# Shaping a nanobody against a Prochlorococcus YlxR protein

The target was a YlxR domain-containing protein from Prochlorococcus.

Target sequence: MIQQRPVLRICISCRKTYDRKNLLKITKDHKQGIMFHKGMGRSAYICKSNKCYSDSKIKKKLQKALKTFLEPQFIEIFEKEITSYNDYPIEGI

Starting nanobody, numbered sequentially along the chain: DVQLVESGGGLVQPGGSLRLSCAASESISPGQLLAWYRQGPGEQRELVAVIAQGGITAYADSVKGRFTISRDNAKNMVYLLMSNLRPEDTAVYYCNRVGSSPWGQGTQVTVSS

Computed backbone of the complex, before any changes:
């Protein structure tokens, strides 16, 4: 059967609900470590939107959602990753 | 079960260079973040360099401009090129996936005249 229903998730920054395919997924996989896009385990989802990317509390929110410490270098990678993939429309498009 | 094995450490004079290697036993997933850490005598282990897919990197302030992390996905290798080494860089260096628990034995780097 073709899956027709969207899988909905809440953005950790703006707290609004979106189709998961429109969100950046970050996972702490117990075997593979922290992964973008894939992985099994505790996950956090973030809108692909400048407002949500630039949330001043994003480090704290990510650490809480993943229940792990995140080094400053991870946050730097996260910011650079998001900047390179900022083609998604801001809210409503 | 991916194993990461560090090598290439040694004794070097201040100002010298070394290249550390990290061999993975299996293919590394594209979404994984790979990093070099170090632990000096009596210190906590610290992240010194991290590399994501697409070559996006980040470094500890203490090593910026001197260290370069790279990866060769075809060979399942991660490297750390260390230049202009200082005595403060003396440590056991570990390679790992960010957020992963199992640590290898590491490779000792000693910077001394």
């Amino acid at each position: 059967m073709i899956q027709q229903r969207p899988v909905l998730r809440i953005c950790i920054s703006c707290r609004k609900t979106y189709d998961r395919k429109n969100l950046l997924k970050i996972t702490k996989d117990h075997k593979q470590g922290i992964m973008f896009h894939k992985g099994m385990g505790r996950s956090a989802y973030i809108c692909k939107s400048n407002k949500c990317y630039s949330d001043s509390k994003i480090k704290k929110k990510l650490q809480k959602a993943l229940k792990t410490f995140l080094e400053p270098q991870f946050i730097e990678i996260f910011e650079k990753e998001i900047t390179s993939y900022n083609d998604y429309p801001i809210e409503g498009i | 079960d991916v194993q990461l094995v560090e090598s290439g450490g040694g004794l070097v004079q201040p100002g010298g260079s070394l290249r550390l290697s990290c061999a993975a036993s299996e293919s590394i997933s594209p979404g994984q973040l790979l990093a070099w850490y170090r632990q000096g005598p009596g210190e906590q282990r610290e992240l010194v360099a991290v590399i994501a897919q697409g070559g996006i990197t980040a470094y500890a302030d203490s090593v910026k401009g001197r260290f370069t992390i790279s990866r060769d996905n075809a060979k399942n290798m991660v490297y750390l090129l260390m230049s202009n080494l200082r005595p403060e860089d003396t440590a056991v260096y570990y390679c790992n996936r960010v957020g992963s628990s199992p640590w290898g034995q590491g490779t000792q780097v000693t910077v001394s005249s």

Every structure and outcome here was computed, by comparing predicted complexes, and none was measured.

## CDR1 and the target's strand

Round 1 paired G31H with S100A. Predicted target engagement improved, and this became the working design. The nanobody's G31 had made a backbone hydrogen bond with target F36. Histidine still bonded to that backbone and also rested against target M35 and K38, plausibly covering surface that glycine could not. In CDR3, A100 only grazed the target, while binder S29 lost its hydrogen bond to target Q32. The changes shared the credit.

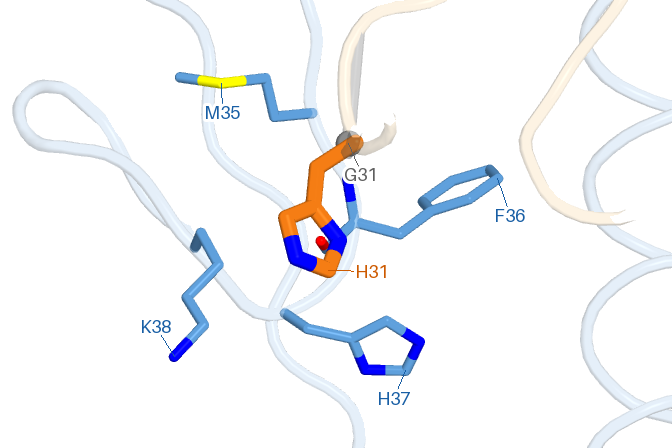
G31H beside target M35, F36, H37 and K38, with the old side chain gray, the new one orange and target residues blue. Here and below, any dashes link polar atoms that lie close in one sampled model; the text goes by what most predictions agree on, which may be fewer bonds.

## CDR2 and the target's helix

Round 2 modeled S29D with V50Y, which appeared to enhance binding, so both were carried forward. Where serine had no stable contact, D29 lay against target M35 and formed a salt bridge with the positively charged K38. In CDR2, Y50 retained valine's contacts with target Q73 and I77, and its larger ring reached E71 and F74. Either the charge pairing or the broader packing could have helped.

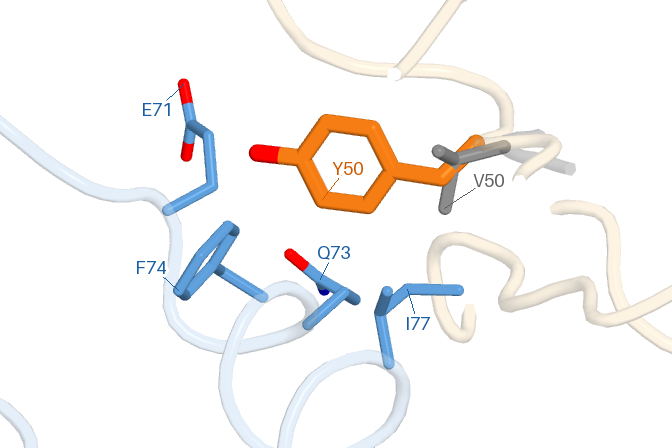
V50Y with target E71, Q73, F74 and I77.

Here's my read on round 3, I56F with R97A: probably no real difference in predicted affinity, so the working design stood. F56 sat farther along the target helix than isoleucine, trading I77 for S84 while staying against K80 and E81. A97 gave up arginine's hydrogen bond to the backbone of target K31, suggesting that this bond was dispensable.

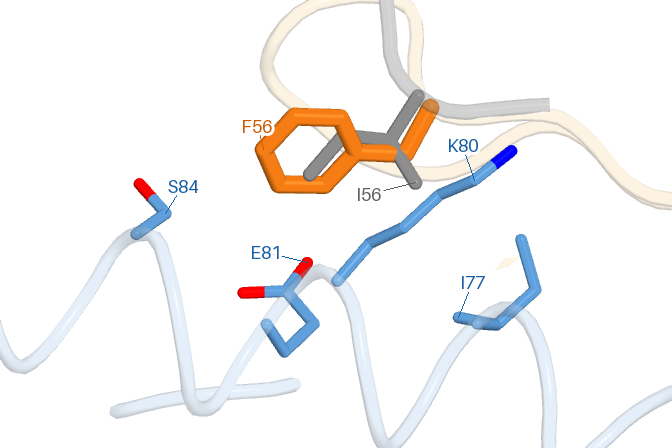
I56F with target I77, K80, E81 and S84.

Round 4 combined Y50L and R97E. Predicted engagement fell far below that of the working design, and the pair was dropped. The variant could not be placed reliably on the target, so there were no new contacts to interpret. It lacked both the aromatic ring that had covered the helix and the arginine that had reached target K31.

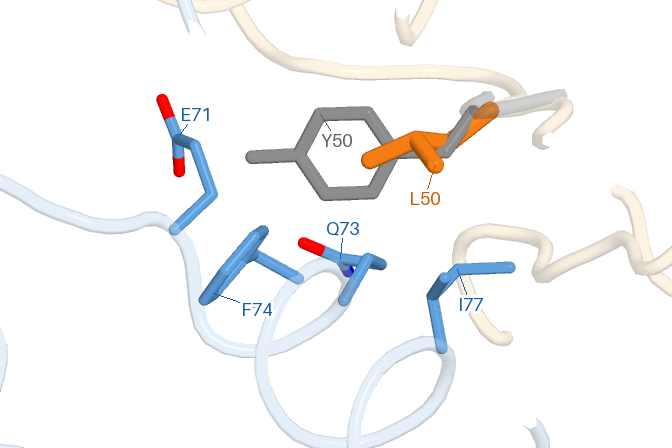
Y50L with target E71, Q73, F74 and I77.

## Around target M35 and K38

Round 5 modeled D29N with T57Y, which appeared to impair binding and was not kept. Neutral N29 still touched target M35 but lost the salt bridge to K38. Y57 preserved the hydrogen bond to target K80, which came from the binder's backbone. The missing charge was one possible cause, and the added bulk at 57 another.

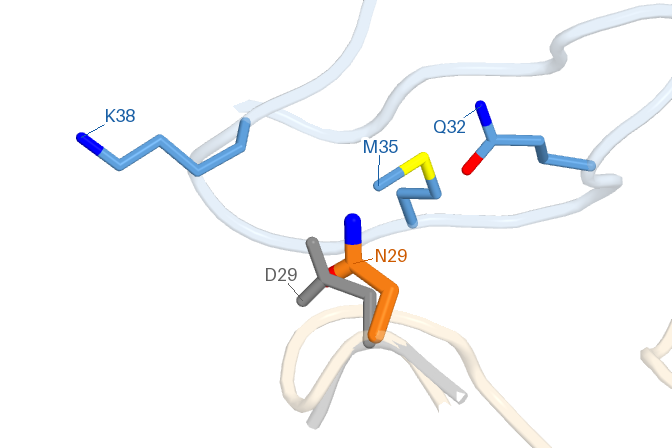
D29N with target Q32, M35 and K38.

My read on round 6, D29E with H31Y: probably a large loss in predicted affinity, so neither stayed. E29 kept the negative charge but found no lasting partner. Y31 lay against target Q32, abandoning histidine's contacts with F36, H37 and K38, and binder L33 lost its backbone pairing with target I34. The larger side chains may have pushed CDR1 out of alignment with the strand.

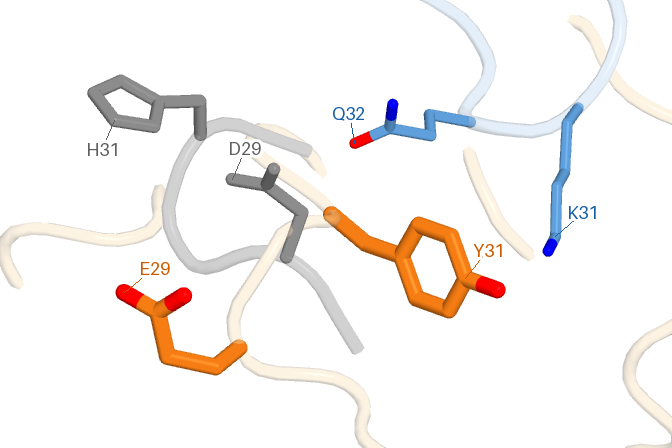
H31Y and D29E near target K31 and Q32, with the old binder laid onto the new pose.

Round 7 tried D29P with V98I. Predicted engagement was sharply reduced, and the working design stayed. No dependable bound arrangement emerged, leaving the cause uncertain. Proline removed the charge facing target K38 and restricts the backbone, while isoleucine added bulk where V98 had paired closely with target I34.

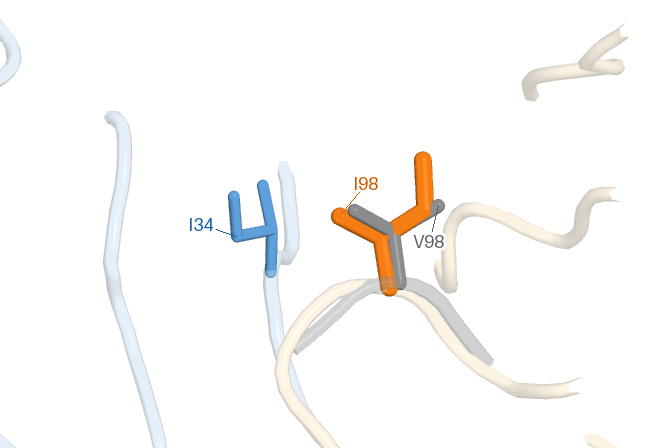
V98I beside target I34, with the variant laid onto the earlier design's pose.

Round 8 modeled D29S and H31G, both returns to starting residues. They appeared to weaken binding and were set aside. S29 lost the salt bridge to target K38 and merely brushed M35. G31 kept its backbone bond with target F36 but had no ring to lay against F36, H37 and K38. Side chains here thus seemed to add something beyond backbone pairing.

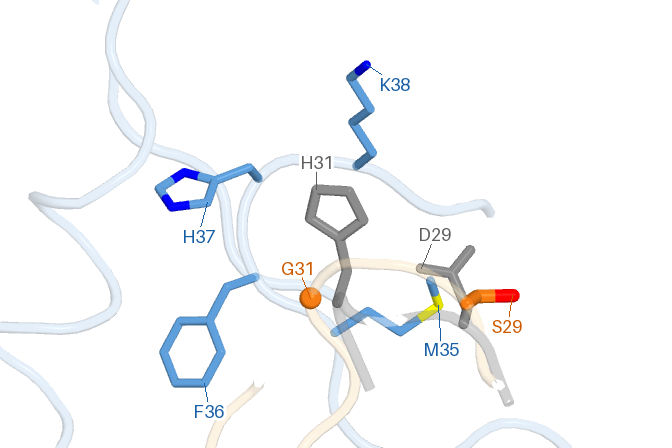
H31G and D29S with target M35, F36, H37 and K38.

## The edges of the interface

For round 9, I56R with R97F, my read was a probable steep loss in predicted affinity, and both were discarded. R56 hydrogen-bonded to target S84 but lost isoleucine's contact with I77. F97 only skimmed the target loop where arginine had bonded, and binder L33 stopped packing against target I34. Round 3 had tolerated similar losses at 56 and 97, so a positive charge near target K80, or the ring at 97, may have been the difficulty.

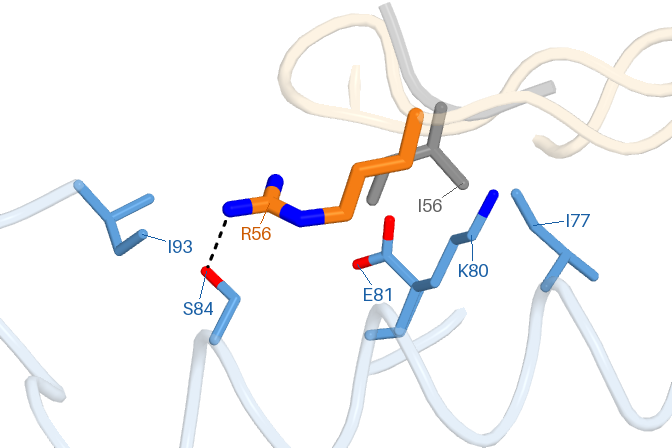
I56R with target I77, K80, E81, S84 and I93.

Round 10 brought Y59T and R97L. Predicted engagement was comparable to the working design, which stayed in place. Binder position 59 hardly met the helix with either side chain. L97 exchanged the hydrogen bond to target K31 for contact with target Q32, again suggesting that arginine was optional.

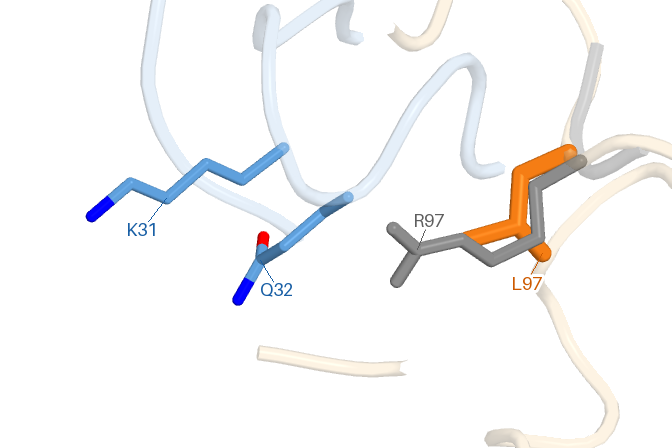
R97L with target K31 and Q32.

Round 11 modeled D29N with Y59L, which appeared to leave binding about the same and was not adopted. L59 remained peripheral, and N29 again kept target M35 while losing the bridge to K38. That salt bridge therefore looked nonessential. Round 5's decline may have owed more to T57Y, unless Y59L compensated here.

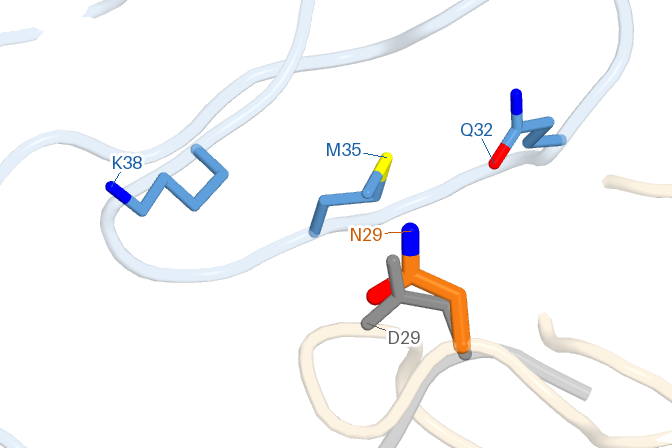
D29N beside target Q32, M35 and K38.

My read on round 12, A58S with A100G: probably a loss in predicted affinity, so both alanines stayed. S58 kept alanine's contacts with target E76 and I77 and added hydrogen bonds to E76 and the backbone of Q73. G100 barely reached the target. These contacts did not explain the decline, though burying a hydroxyl costs its bonds to water, and glycine can loosen a loop.

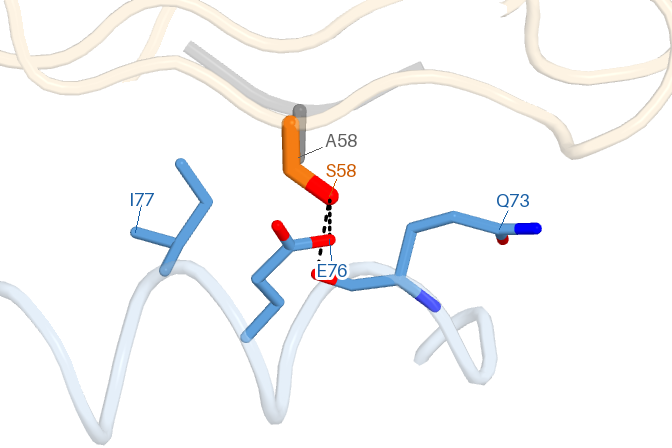
A58S with target Q73, E76 and I77.

## Across the strand and helix

Round 13 restored starting residues with H31G and Y50V. Predicted engagement was greatly reduced, and the variant was dropped. G31 only brushed target M35 and F36, V50 no longer reached target E71 or F74, and binder L33 lost its backbone bond with target I34. The fall exceeded round 8's, perhaps because contacts with strand and helix were thinned together.

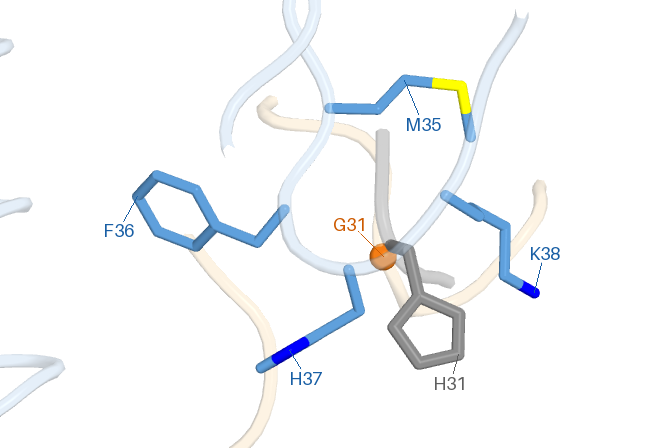
H31G with target M35, F36, H37 and K38.

Round 14 modeled the binder change Q32V alone. It appeared to enhance binding and joined the working design. Glutamine had hydrogen-bonded to the backbone of the target's own Q32 and touched M35. Valine gave up that bond and nestled against both residues, suggesting that a compact nonpolar side chain suited this spot. The gain could also have been partly indirect: framework K64 formed a salt bridge with target E76, although that bridge had also appeared in variants that did not improve.

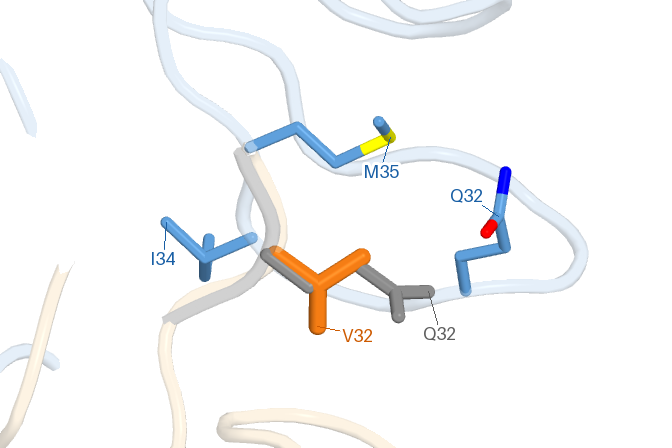
Binder Q32V with target Q32, I34 and M35.

Here's my read on round 15, A58S with V98L: probably a large loss in predicted affinity, and neither was kept. S58 made the same hydrogen bonds as in round 12. L98 held valine's pairing with target I34 and extended to F74, but binder H31 lost its backbone pairing with target F36. The longer leucine may have nudged CDR1 away from the strand.

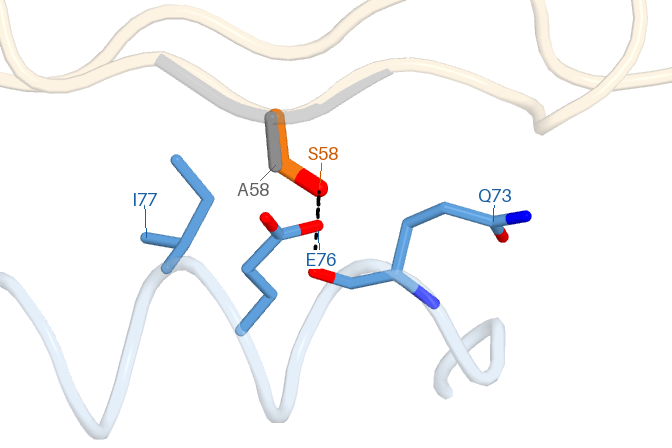
A58S beside target Q73, E76 and I77.

Round 16 paired D29E with V98L. Predicted engagement was far lower, leaving the working design unchanged. E29 touched target M35 without bridging to K38. L98 again reached target F74, and binder H31 again lost its backbone bond with F36. The repetition cast suspicion on leucine, although each of its partner changes had also appeared in another losing variant.

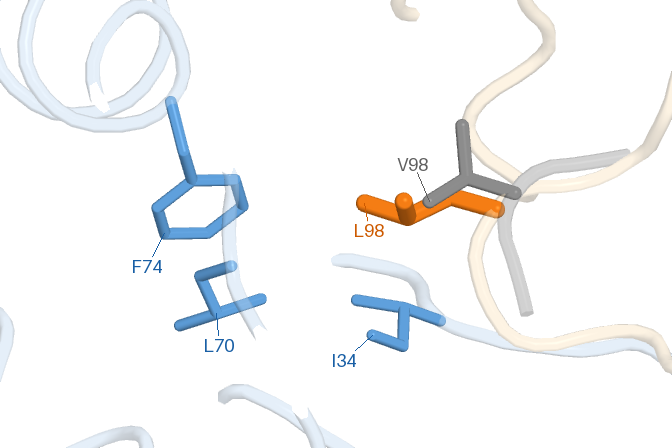
V98L with target I34, L70 and F74.

Round 17 modeled Y50A with Y59N, which appeared to impair binding and was not retained. Tyrosine at 50 had covered target Q73, F74 and I77, whereas alanine scarcely reached the helix. N59 stayed marginal. Binder I56 and A58 picked up helix contacts, apparently too little to make up for the changes.

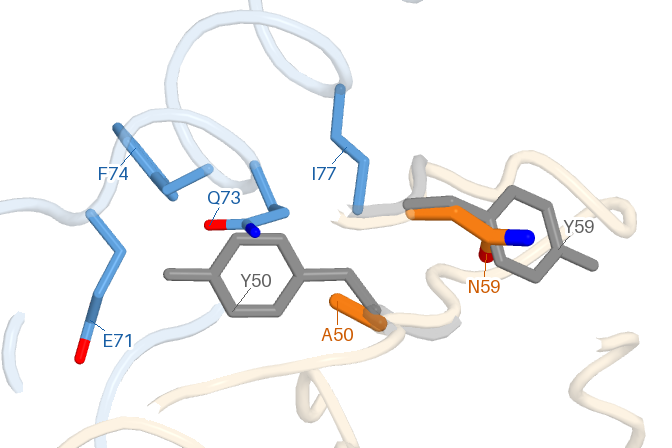
Y50A and Y59N with target E71, Q73, F74 and I77.

## The whole interface

The best design came from round 14. It carried S29D, G31H, Q32V, V50Y and S100A, and its predicted binding was far better than that of the starting nanobody.

Final sequence: DVQLVESGGGLVQPGGSLRLSCAASESIDPHVLLAWYRQGPGEQRELVAYIAQGGITAYADSVKGRFTISRDNAKNMVYLLMSNLRPEDTAVYYCNRVGASPWGQGTQVTVSS

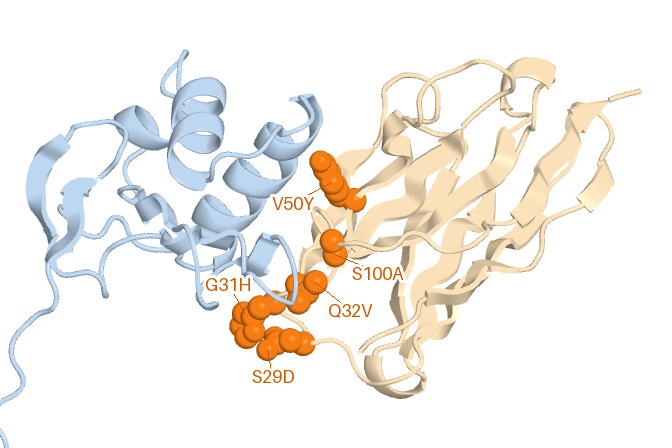
The final complex, with the target pale blue, the binder pale orange and side chains that differ from the start as orange spheres.

The predictions favored a binder that held the target's strand and helix together. Binder H31, L33 and V98 paired backbone to backbone with target F36 and I34. Around that pairing, the preferred side chains were a short aspartate at 29 near target K38, histidine at 31 and compact valines at 32 and 98. Only Q32V was tested alone, so the other preferences were inferences.

On the helix, the models favored an aromatic Y50 over target F74 and I77, a hydrophobic residue at 56 and a small alanine at 58, supported by binder L47, K64 and the backbone of T57. Binder positions 59 and 97 tolerated some substitutions, and asparagine could serve at 29 in one pairing.

The predictions argued against enlarging binder positions 29, 31 or 98, shrinking 31 or 50, and putting arginine at 56 or serine at 58. Extra hydrogen bonds did not reliably help, and variants that broke the backbone pairing with the target's strand fared much worse.